# Stepwise mutation of a three-helix minibinder against a YbaB/EbfC family nucleoid-associated protein

The target was a YbaB/EbfC family nucleoid-associated protein from Streptosporangiaceae, possibly a single domain of it.

Target sequence: MRPPAPGDDADYLADYFAEGQRIVRDLQAARAAIQQVEGQAQSKDGLVEAAADGTGGLTRLRIDPRALRLGNTALGREVTAVLRAAQEDAERQAQEIADRASSNAATLPPPLDETFVNERVEQAARNLL

Starting binder sequence: ANIYEALRLLIRYYGRRGEKRVALFLVLQLVVLIEDDDDDDDDEEEKRAAIRFARRFMKRYFQ

A model of the two together, with the target as the first chain:
Amino acid sequence: MRPPAPGDDADYLADYFAEGQRIVRDLQAARAAIQQVEGQAQSKDGLVEAAADGTGGLTRLRIDPRALRLGNTALGREVTAVLRAAQEDAERQAQEIADRASSNAATLPPPLDETFVNERVEQAARNLL
Amino acid sequence: ANIYEALRLLIRYYGRRGEKRVALFLVLQLVVLIEDDDDDDDDEEEKRAAIRFARRFMKRYFQ
């Protein structure tokens, strides 16, 4: 996308923001898909299994009675490891979805720097507040 | 949820994920929507809330 020439600023920004609506929809869809993520993990022997949701919340834990043979301390470590792995799996899935949506947003050339955006925010505030 | 609330949620969400460029893009979309939406909807308080949010977000995220 070309930088604006004198007199072209309105056309450039209009094209930029019209295409931006598609990207907003993609970002909304990505957030919704992340809400449906289920991360899962299990111990090497399969006797401990866990699940986590897309926010990292733990949603399920299963301990086979045979895992009790580990004794309290080793079982506690095993459960902790499996819960963390489930959370990591959920975050890995969520990050992949977010990265794809962000890559689509990266196709827009940046006039975006922090100073430009902040000046626009302050101008709108002066007009409304 | 109305469009202003939806954009605020997205800004917060992607800001928390560390997606800096996405958050800037979304803030700009929110501002442009506020500036272009001159219609007769009774949403002036929602516009004010949205721009107050955007100001706080810019200060905290991009100090």

All structures and outcomes below were computed, not measured: they reflect how favourably a model judged each interface.

## 1. p.Asp36Arg

Asp36, in helix 2 of the binder, had no steady contact with the target. The mutation p.Asp36Arg exchanged its negative charge for a longer, positively charged side chain. The mutant was predicted to be tolerated, with binding about the same as that of the starting design, which remained the best design so far. Arg36 now packed on the target's Phe17. This single added contact was perhaps too small a gain to shift the prediction.

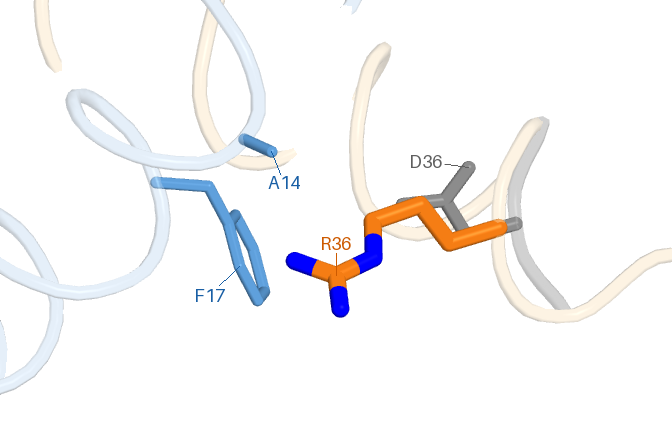
Close-up of p.Asp36Arg with target residues Ala14 and Phe17; the old side chain is gray, the new one orange and the target's residues blue. Dashes in these pictures mark polar contacts in a single prediction; the discussion ignores those that don't recur across predictions.

## 2. p.Ile51Leu, p.Ala54Val and p.Phe62His

This mutant combined three mutations in helix 3 of the binder. Ile51 had packed on the target's Val121, Ala124, Ala125 and Leu129, Ala54 on Val121, and Phe62 on Glu114. Together the mutations were predicted to weaken binding, and none was kept. Leu51 touched Ala124 and Leu128 but no longer Val121, while Val54 held its contact with Val121. His62 still packed on Glu114 and added a hydrogen bond to it. The narrower contact of residue 51 may have contributed, although the three effects could not be separated.

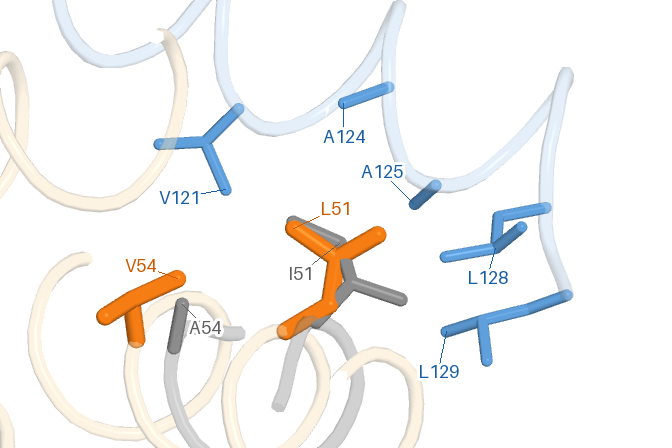
Close-up of p.Ile51Leu and p.Ala54Val with target residues Val121, Ala124, Ala125, Leu128 and Leu129.

## 3. p.Leu26Gln

Leu26, in helix 2, had packed on the target's Leu27. The mutation p.Leu26Gln placed a polar amide there instead. The mutant fell far behind the best design so far in the prediction and was dropped. The model no longer settled on a reliable arrangement of the complex, so no new contacts could be read. A likely reason is that a polar side chain was a poor partner for the apolar Leu27.

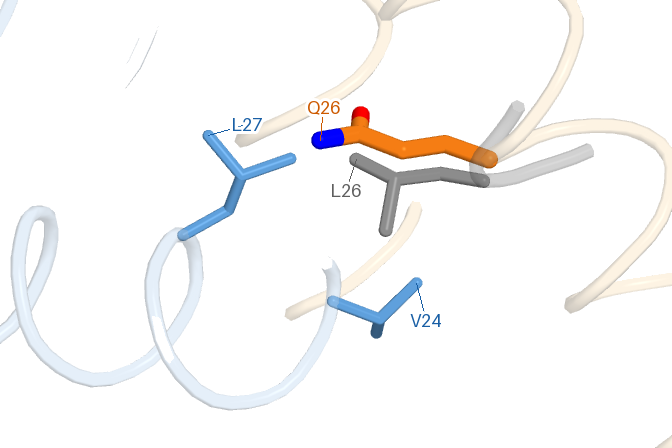
Close-up of p.Leu26Gln with target residues Val24 and Leu27.

## 4. p.Leu28Trp

Also in helix 2, Leu28 had packed on the target's Phe17, Leu112, Phe116 and Arg120. The mutation p.Leu28Trp kept the position largely apolar but made the side chain much larger. It was predicted to be severely damaging, and Leu28 was retained. Again the model gave no trustworthy pose from which to describe contacts. The bulk of tryptophan may have been too much for this site.

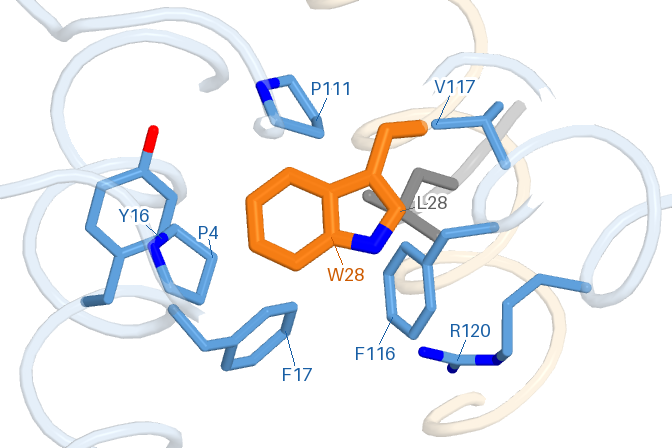
Close-up of p.Leu28Trp with target residues Pro4, Tyr16, Phe17, Pro111, Phe116, Val117 and Arg120.

## 5. p.Ile51Met

The mutation p.Ile51Met tested helix 3 by itself, at the residue that had packed on Val121, Ala124, Ala125 and Leu129 of the target. The mutant was predicted to bind more weakly than the best design so far, which stayed unchanged. Met51 kept its contacts with Ala124, Ala125 and Leu129 and gained Leu128, but lost Val121. Elsewhere, the binder's Tyr14 and Arg17 lost hydrogen bonds to the target, while Arg17 gained a salt bridge with Asp99. Losing the contact with Val121 may have outweighed gaining Leu128.

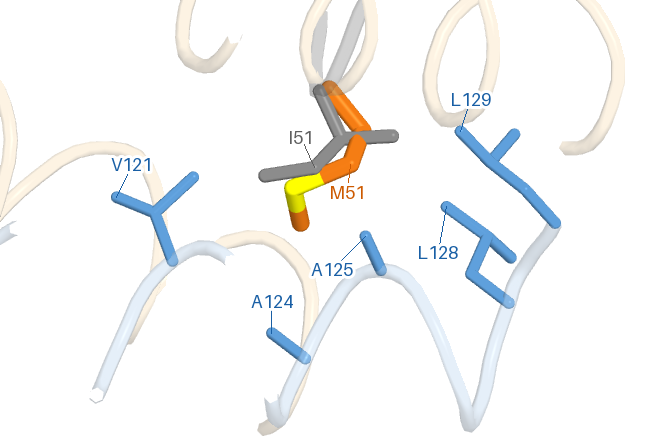
Close-up of p.Ile51Met with target residues Val121, Ala124, Ala125, Leu128 and Leu129.

## 6. p.Leu28Gly

Leu28, with its packing on Phe17, Leu112, Phe116 and Arg120 of the target, was mutated a second time. The mutation p.Leu28Gly removed the side chain altogether. The mutant came out behind in the prediction, and leucine was kept. Gly28 made only slight contact with the target's Tyr16 and Val117, and the binder's Ile34 no longer packed on Leu128. The simplest inference is that glycine had no side chain with which to replace the lost apolar packing.

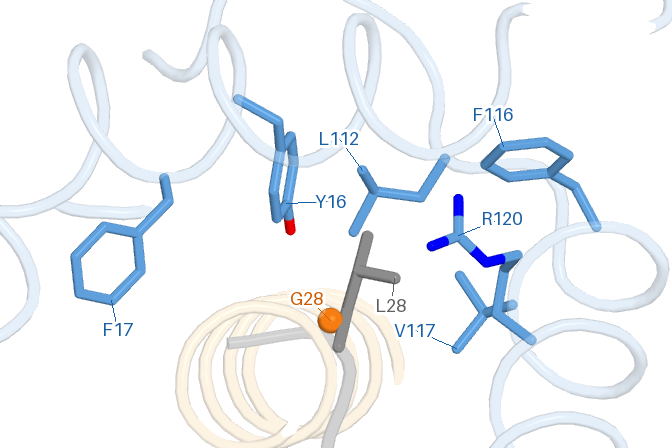
Close-up of p.Leu28Gly with target residues Tyr16, Phe17, Leu112, Phe116, Val117 and Arg120.

## 7. p.Arg17Glu

Arg17, in helix 1 of the binder, had formed a salt bridge with the target's Glu91, and had both packed on and hydrogen-bonded to Gln95. The mutation p.Arg17Glu reversed its charge. Binding was predicted to be far weaker, and Arg17 stayed in place. The model found no dependable pose, so the new contacts are unknown. A negative side chain facing Glu91 would be expected to repel it, which probably accounts for at least part of the loss.

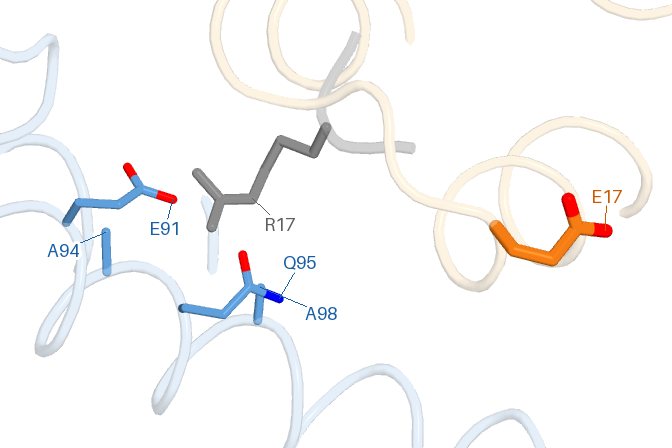
Close-up of p.Arg17Glu, laid onto the pose of the earlier design, with target residues Glu91, Ala94, Gln95 and Ala98.

## 8. p.Arg17Asn and p.Gln29Ile

Arg17 was mutated again, this time together with Gln29 of helix 2, which had packed on the target's Gly20 and Val24. The double mutant was predicted to be strongly damaging, and neither mutation was carried forward. Asn17 only grazed Gln95 and had no salt bridge with Glu91, whereas Ile29 packed on the same two residues as before. The shorter, uncharged Asn17 is therefore the likelier source of the loss, but the pair was never separated.

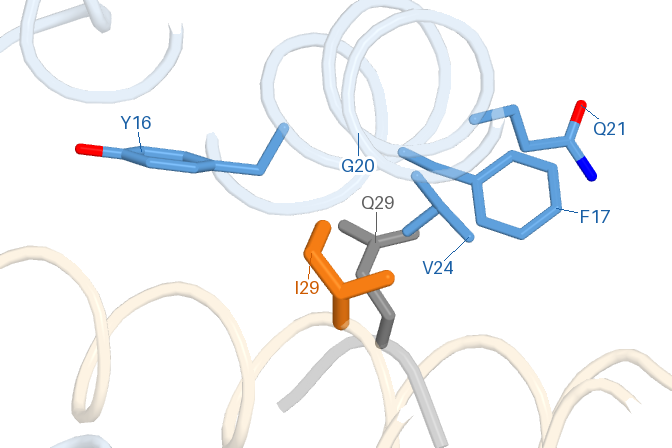
Close-up of p.Gln29Ile with target residues Tyr16, Phe17, Gly20, Gln21 and Val24.

## 9. p.Phe25Trp

Phe25, in helix 2, had packed on Gly20, Ile23, Val24, Leu27 and Leu108 of the target. The mutation p.Phe25Trp replaced one aromatic side chain with a larger one. The mutant ranked far behind the best design so far, and phenylalanine was kept. No confident arrangement emerged, so the contacts of Trp25 could not be described. Since aromatic character was preserved, the added size is the more plausible problem.

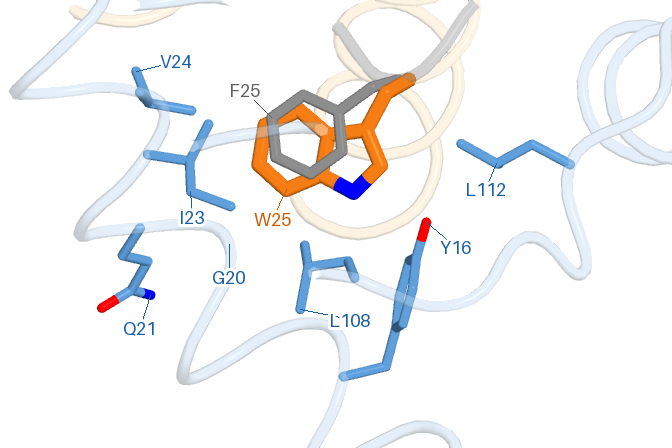
Close-up of p.Phe25Trp, laid onto the pose of the earlier design, with target residues Tyr16, Gly20, Gln21, Ile23, Val24, Leu108 and Leu112.

## 10. p.Ala6Glu and p.Arg21Gln

Ala6, in helix 1, had only brushed the target's Gln28, and Arg21, in helix 2, had hydrogen-bonded to the backbone of Leu108. The double mutant was predicted to bind more tightly, and both mutations were carried forward in a new best design so far. Glu6 still made only slight contact with Gln28. Gln21 packed on Pro111 and Leu112 and hydrogen-bonded to the backbone of Leu112. These fuller contacts may have helped, although the share of each mutation was not isolated.

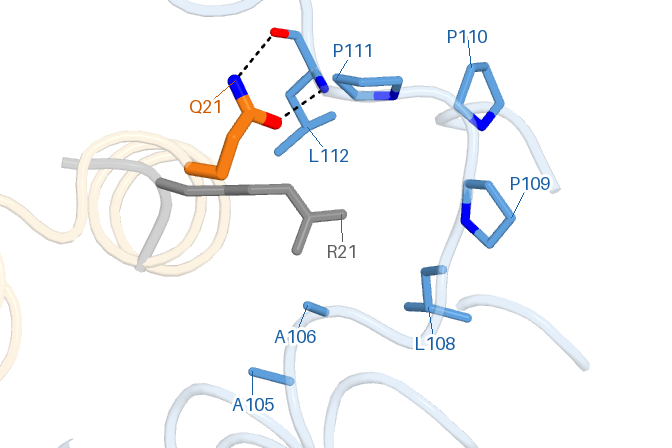
Close-up of p.Arg21Gln with target residues Ala105, Ala106, Leu108, Pro109, Pro110, Pro111 and Leu112.

## 11. p.Phe25Met and p.Met58Tyr

In the best design so far, Phe25 packed on the target's Gly20, Ile23 and Val24, and Met58 of helix 3 on Val117 and Asn118. The two were mutated together. The mutant was predicted to bind more weakly, and both original residues were kept. Met25 touched Tyr16 and Ile23 but neither Gly20 nor Val24, and Tyr58 kept only Asn118. Less apolar packing at both positions is a reasonable explanation, with no means of dividing it between them.

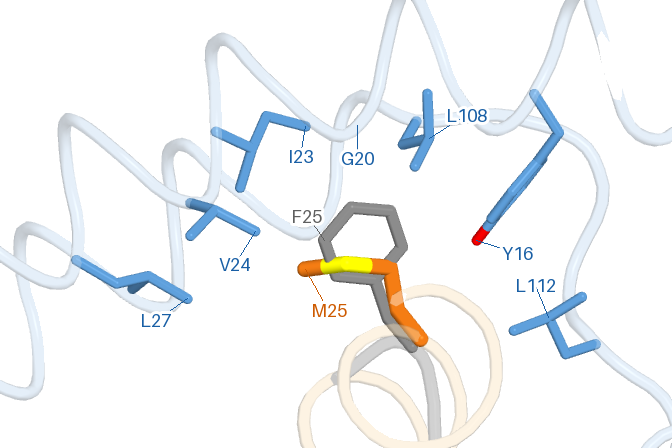
Close-up of p.Phe25Met with target residues Tyr16, Gly20, Ile23, Val24, Leu27, Leu108 and Leu112.

## 12. p.Tyr13Phe

Tyr13, in helix 1, had packed on the target's Ile34. The mutation p.Tyr13Phe removed only the hydroxyl group. It was predicted to be advantageous, and Phe13 joined Glu6 and Gln21 in the best design so far. Phe13 packed on both Arg31 and Ile34, and the binder's Tyr14 gained a hydrogen bond to the backbone of Arg31. The hydroxyl had made no recorded hydrogen bond to the target, so the less polar ring probably suited this spot at little cost.

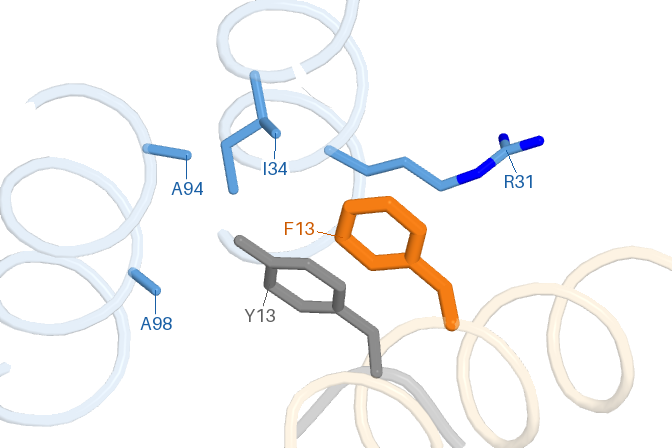
Close-up of p.Tyr13Phe with target residues Arg31, Ile34, Ala94 and Ala98.

## 13. p.Tyr14Trp

The neighbouring Tyr14 packed on the target's Leu27 and hydrogen-bonded to the backbone of Leu27 and Arg31. The mutation p.Tyr14Trp introduced a bulkier aromatic ring. The mutant was predicted to bind far more weakly, and Tyr14 remained. Because the model produced no reliable pose, the new contacts are not known. The larger ring may simply not have fitted.

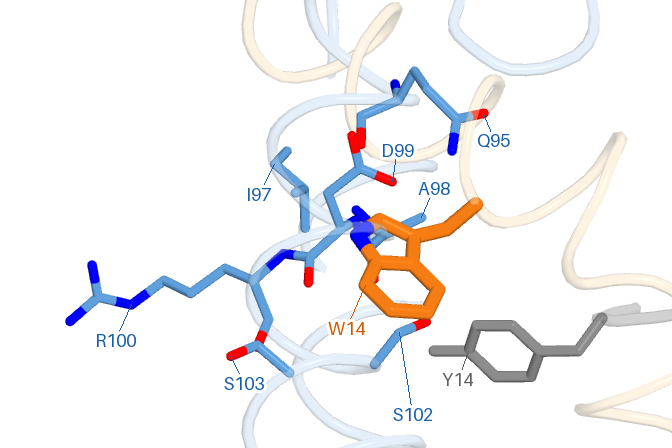
Close-up of p.Tyr14Trp, laid onto the pose of the earlier design, with target residues Gln95, Ile97, Ala98, Asp99, Arg100, Ser102 and Ser103.

## 14. p.Leu9Gln, p.Tyr14Phe and p.Asp36Met

Three mutations were combined here. Leu9, in helix 1, and Asp36, in helix 2, had no steady contact with the target, while Tyr14 had its packing on Leu27 and its two backbone hydrogen bonds. The mutant came out ahead in the prediction, and all three mutations entered the best design so far. Gln9 made slight contact with Arg31. Phe14 kept Leu27 but gave up the hydrogen bonds. Met36 packed on Leu13, Ala14 and Phe17. The new apolar packing of Met36 may have been the main gain, but no single mutation could be credited.

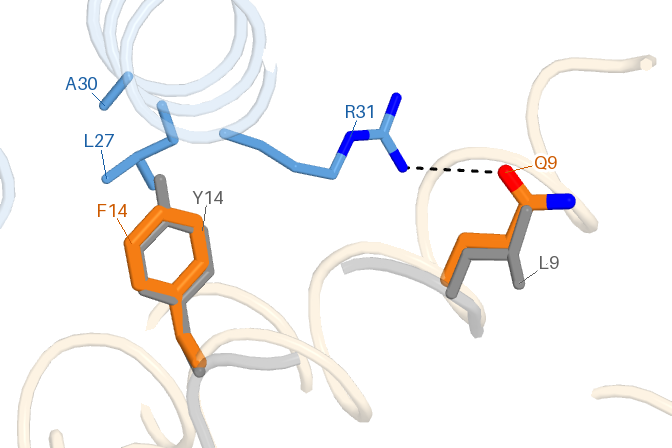
Close-up of p.Tyr14Phe and p.Leu9Gln with target residues Leu27, Ala30 and Arg31.

## 15. p.Arg17Lys, p.Lys47Pro and p.Arg48Thr

Arg17 now bridged to the target's Glu91, packed on Ala94 and hydrogen-bonded to Gln95. In helix 3, Lys47 packed on Leu128, and Arg48 packed on Leu128 and Leu129 and hydrogen-bonded to the backbone of Leu128. The mutant carrying all three mutations was predicted to be far worse, and none was kept. Lys17 retained only the salt bridge, Pro47 barely reached Leu128, and Thr48 packed on Leu129 alone. Contacts shrank at all three positions, so the loss could not be assigned to one.

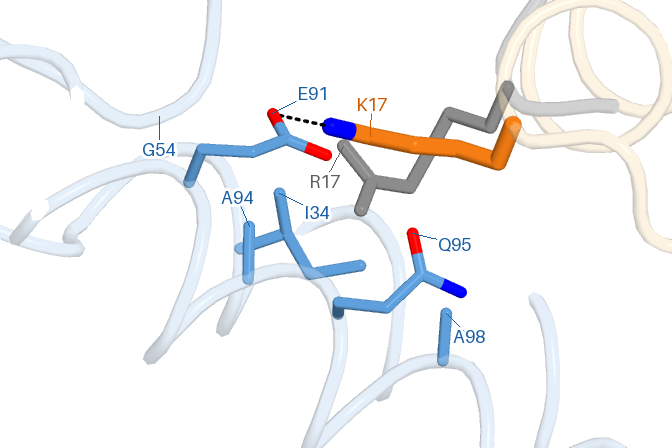
Close-up of p.Arg17Lys with target residues Ile34, Gly54, Glu91, Ala94, Gln95 and Ala98.

## 16. p.Glu19Lys

Glu19, in a loop of the binder, hydrogen-bonded to the target's Gln95 but lay close to Asp99, which carries the same charge. The mutation p.Glu19Lys reversed the charge. The mutant nevertheless ranked far behind in the prediction, and Glu19 was kept. Lys19 formed a salt bridge with Asp99 and packed on it and on Ser102, but no longer hydrogen-bonded to Gln95. In helix 2, Leu28 lost Pro3, and Val32 lost Leu13 and Tyr16. These contacts do not clearly explain so large a drop.

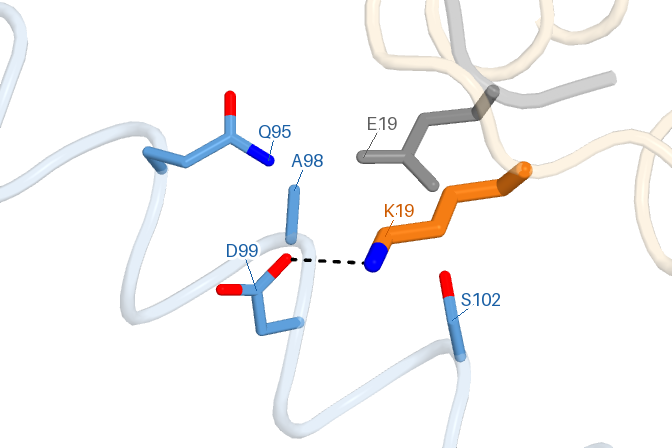
Close-up of p.Glu19Lys with target residues Gln95, Ala98, Asp99 and Ser102.

## 17. p.Phe13Ala, p.Ile51Arg and p.Met58Lys

This mutant altered three apolar residues: Phe13, packed on the target's Arg31 and Ile34; Ile51, packed on Val121, Ala124, Ala125 and Leu129; and Met58, packed on Val117 and Asn118. It was predicted to bind far more weakly, and the best design so far was unchanged. Ala13 kept only Arg31, and Lys58 only Asn118. Arg51 packed on Ala124, Asn127 and Leu128 and hydrogen-bonded to the backbone of Ala124. Charged or shortened side chains probably served these largely apolar contacts poorly, though the individual effects remain unknown.

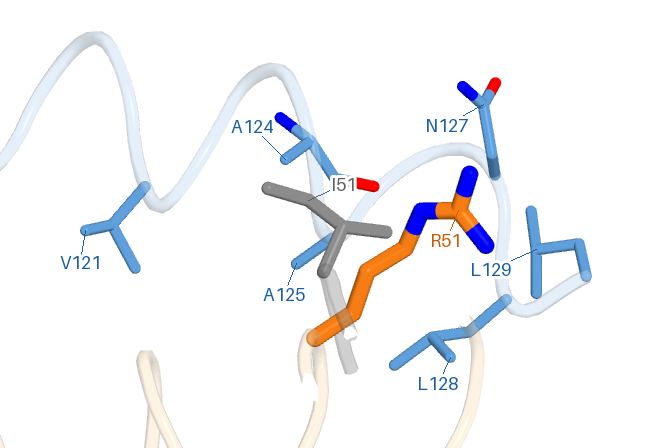
Close-up of p.Ile51Arg with target residues Val121, Ala124, Ala125, Asn127, Leu128 and Leu129.

## 18. p.Phe62Leu

Phe62, towards the end of helix 3, packed on the target's Glu114. The mutation p.Phe62Leu replaced the aromatic ring with a smaller apolar side chain. The prediction was essentially unchanged, and Phe62 was retained. Leu62 still packed on Glu114 and added Asn118, while the binder's Lys20 gained a salt bridge with Glu114. The site seemingly did not depend on an aromatic ring.

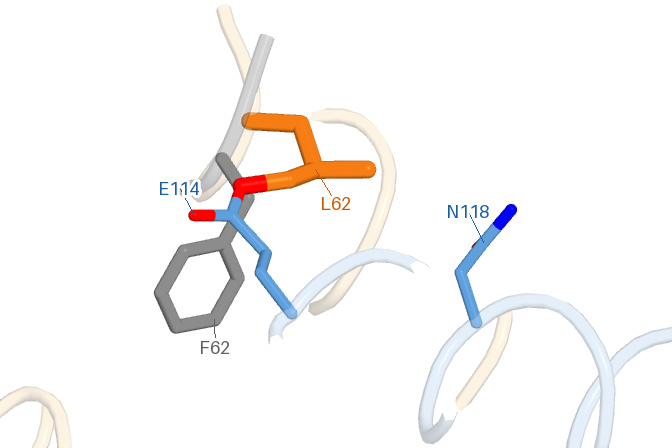
Close-up of p.Phe62Leu with target residues Glu114 and Asn118.

## The final design

The overall best was the mutant from the fourteenth trial, which carried p.Ala6Glu, p.Leu9Gln, p.Tyr13Phe, p.Tyr14Phe, p.Arg21Gln and p.Asp36Met. It was predicted to bind far more tightly than the starting design.

Final binder sequence: ANIYEELRQLIRFFGRRGEKQVALFLVLQLVVLIEMDDDDDDDEEEKRAAIRFARRFMKRYFQ

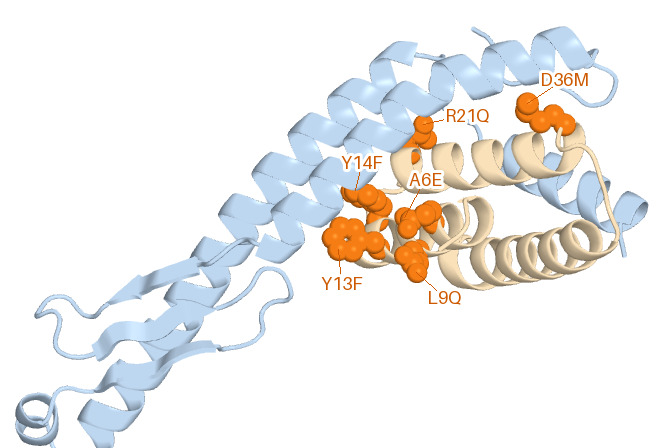
The whole final complex, with the target pale blue, the binder pale orange and the side chains that differ from the start shown as orange spheres.

## What this target wants from a binder

The predictions favoured an apolar core on helix 2, made of side chains of the right size. Leucine at position 28 was preferred to both tryptophan and glycine, and leucine at 26 to glutamine. Phenylalanine at 25 was preferred to tryptophan and, in a paired mutant, to methionine. Position 36 tolerated arginine, and methionine there, packed on the target's Leu13, Ala14 and Phe17, belonged to a successful trio.

On helix 1, the predictions favoured arginine at position 17, facing the target's Glu91 and Gln95. Glutamate alone was strongly damaging, and asparagine and lysine appeared only in mutants that also fared far worse. Phenylalanine was preferred to tyrosine at 13. At 14, tryptophan was to be avoided, whereas phenylalanine was accepted within the trio. Glutamate at 19 was favoured over lysine despite its closeness to Asp99, a warning that repairing one charge clash need not improve the whole interface.

On helix 3, isoleucine at 51 was favoured against Val121, Ala124, Ala125 and Leu129. Methionine alone was worse, leucine and arginine occurred in losing combinations, and all three lost contact with Val121. Position 62 was more permissive, accepting leucine as readily as phenylalanine. Glutamine at 21, reaching Pro111 and Leu112, came with a gain shared with Glu6, which in the final model formed a salt bridge with Arg31.

Other modelled contacts, such as the salt bridges from the binder's Glu35 to Arg120 and from its Arg55 to Glu122, were never tested by mutation, so their importance remains open.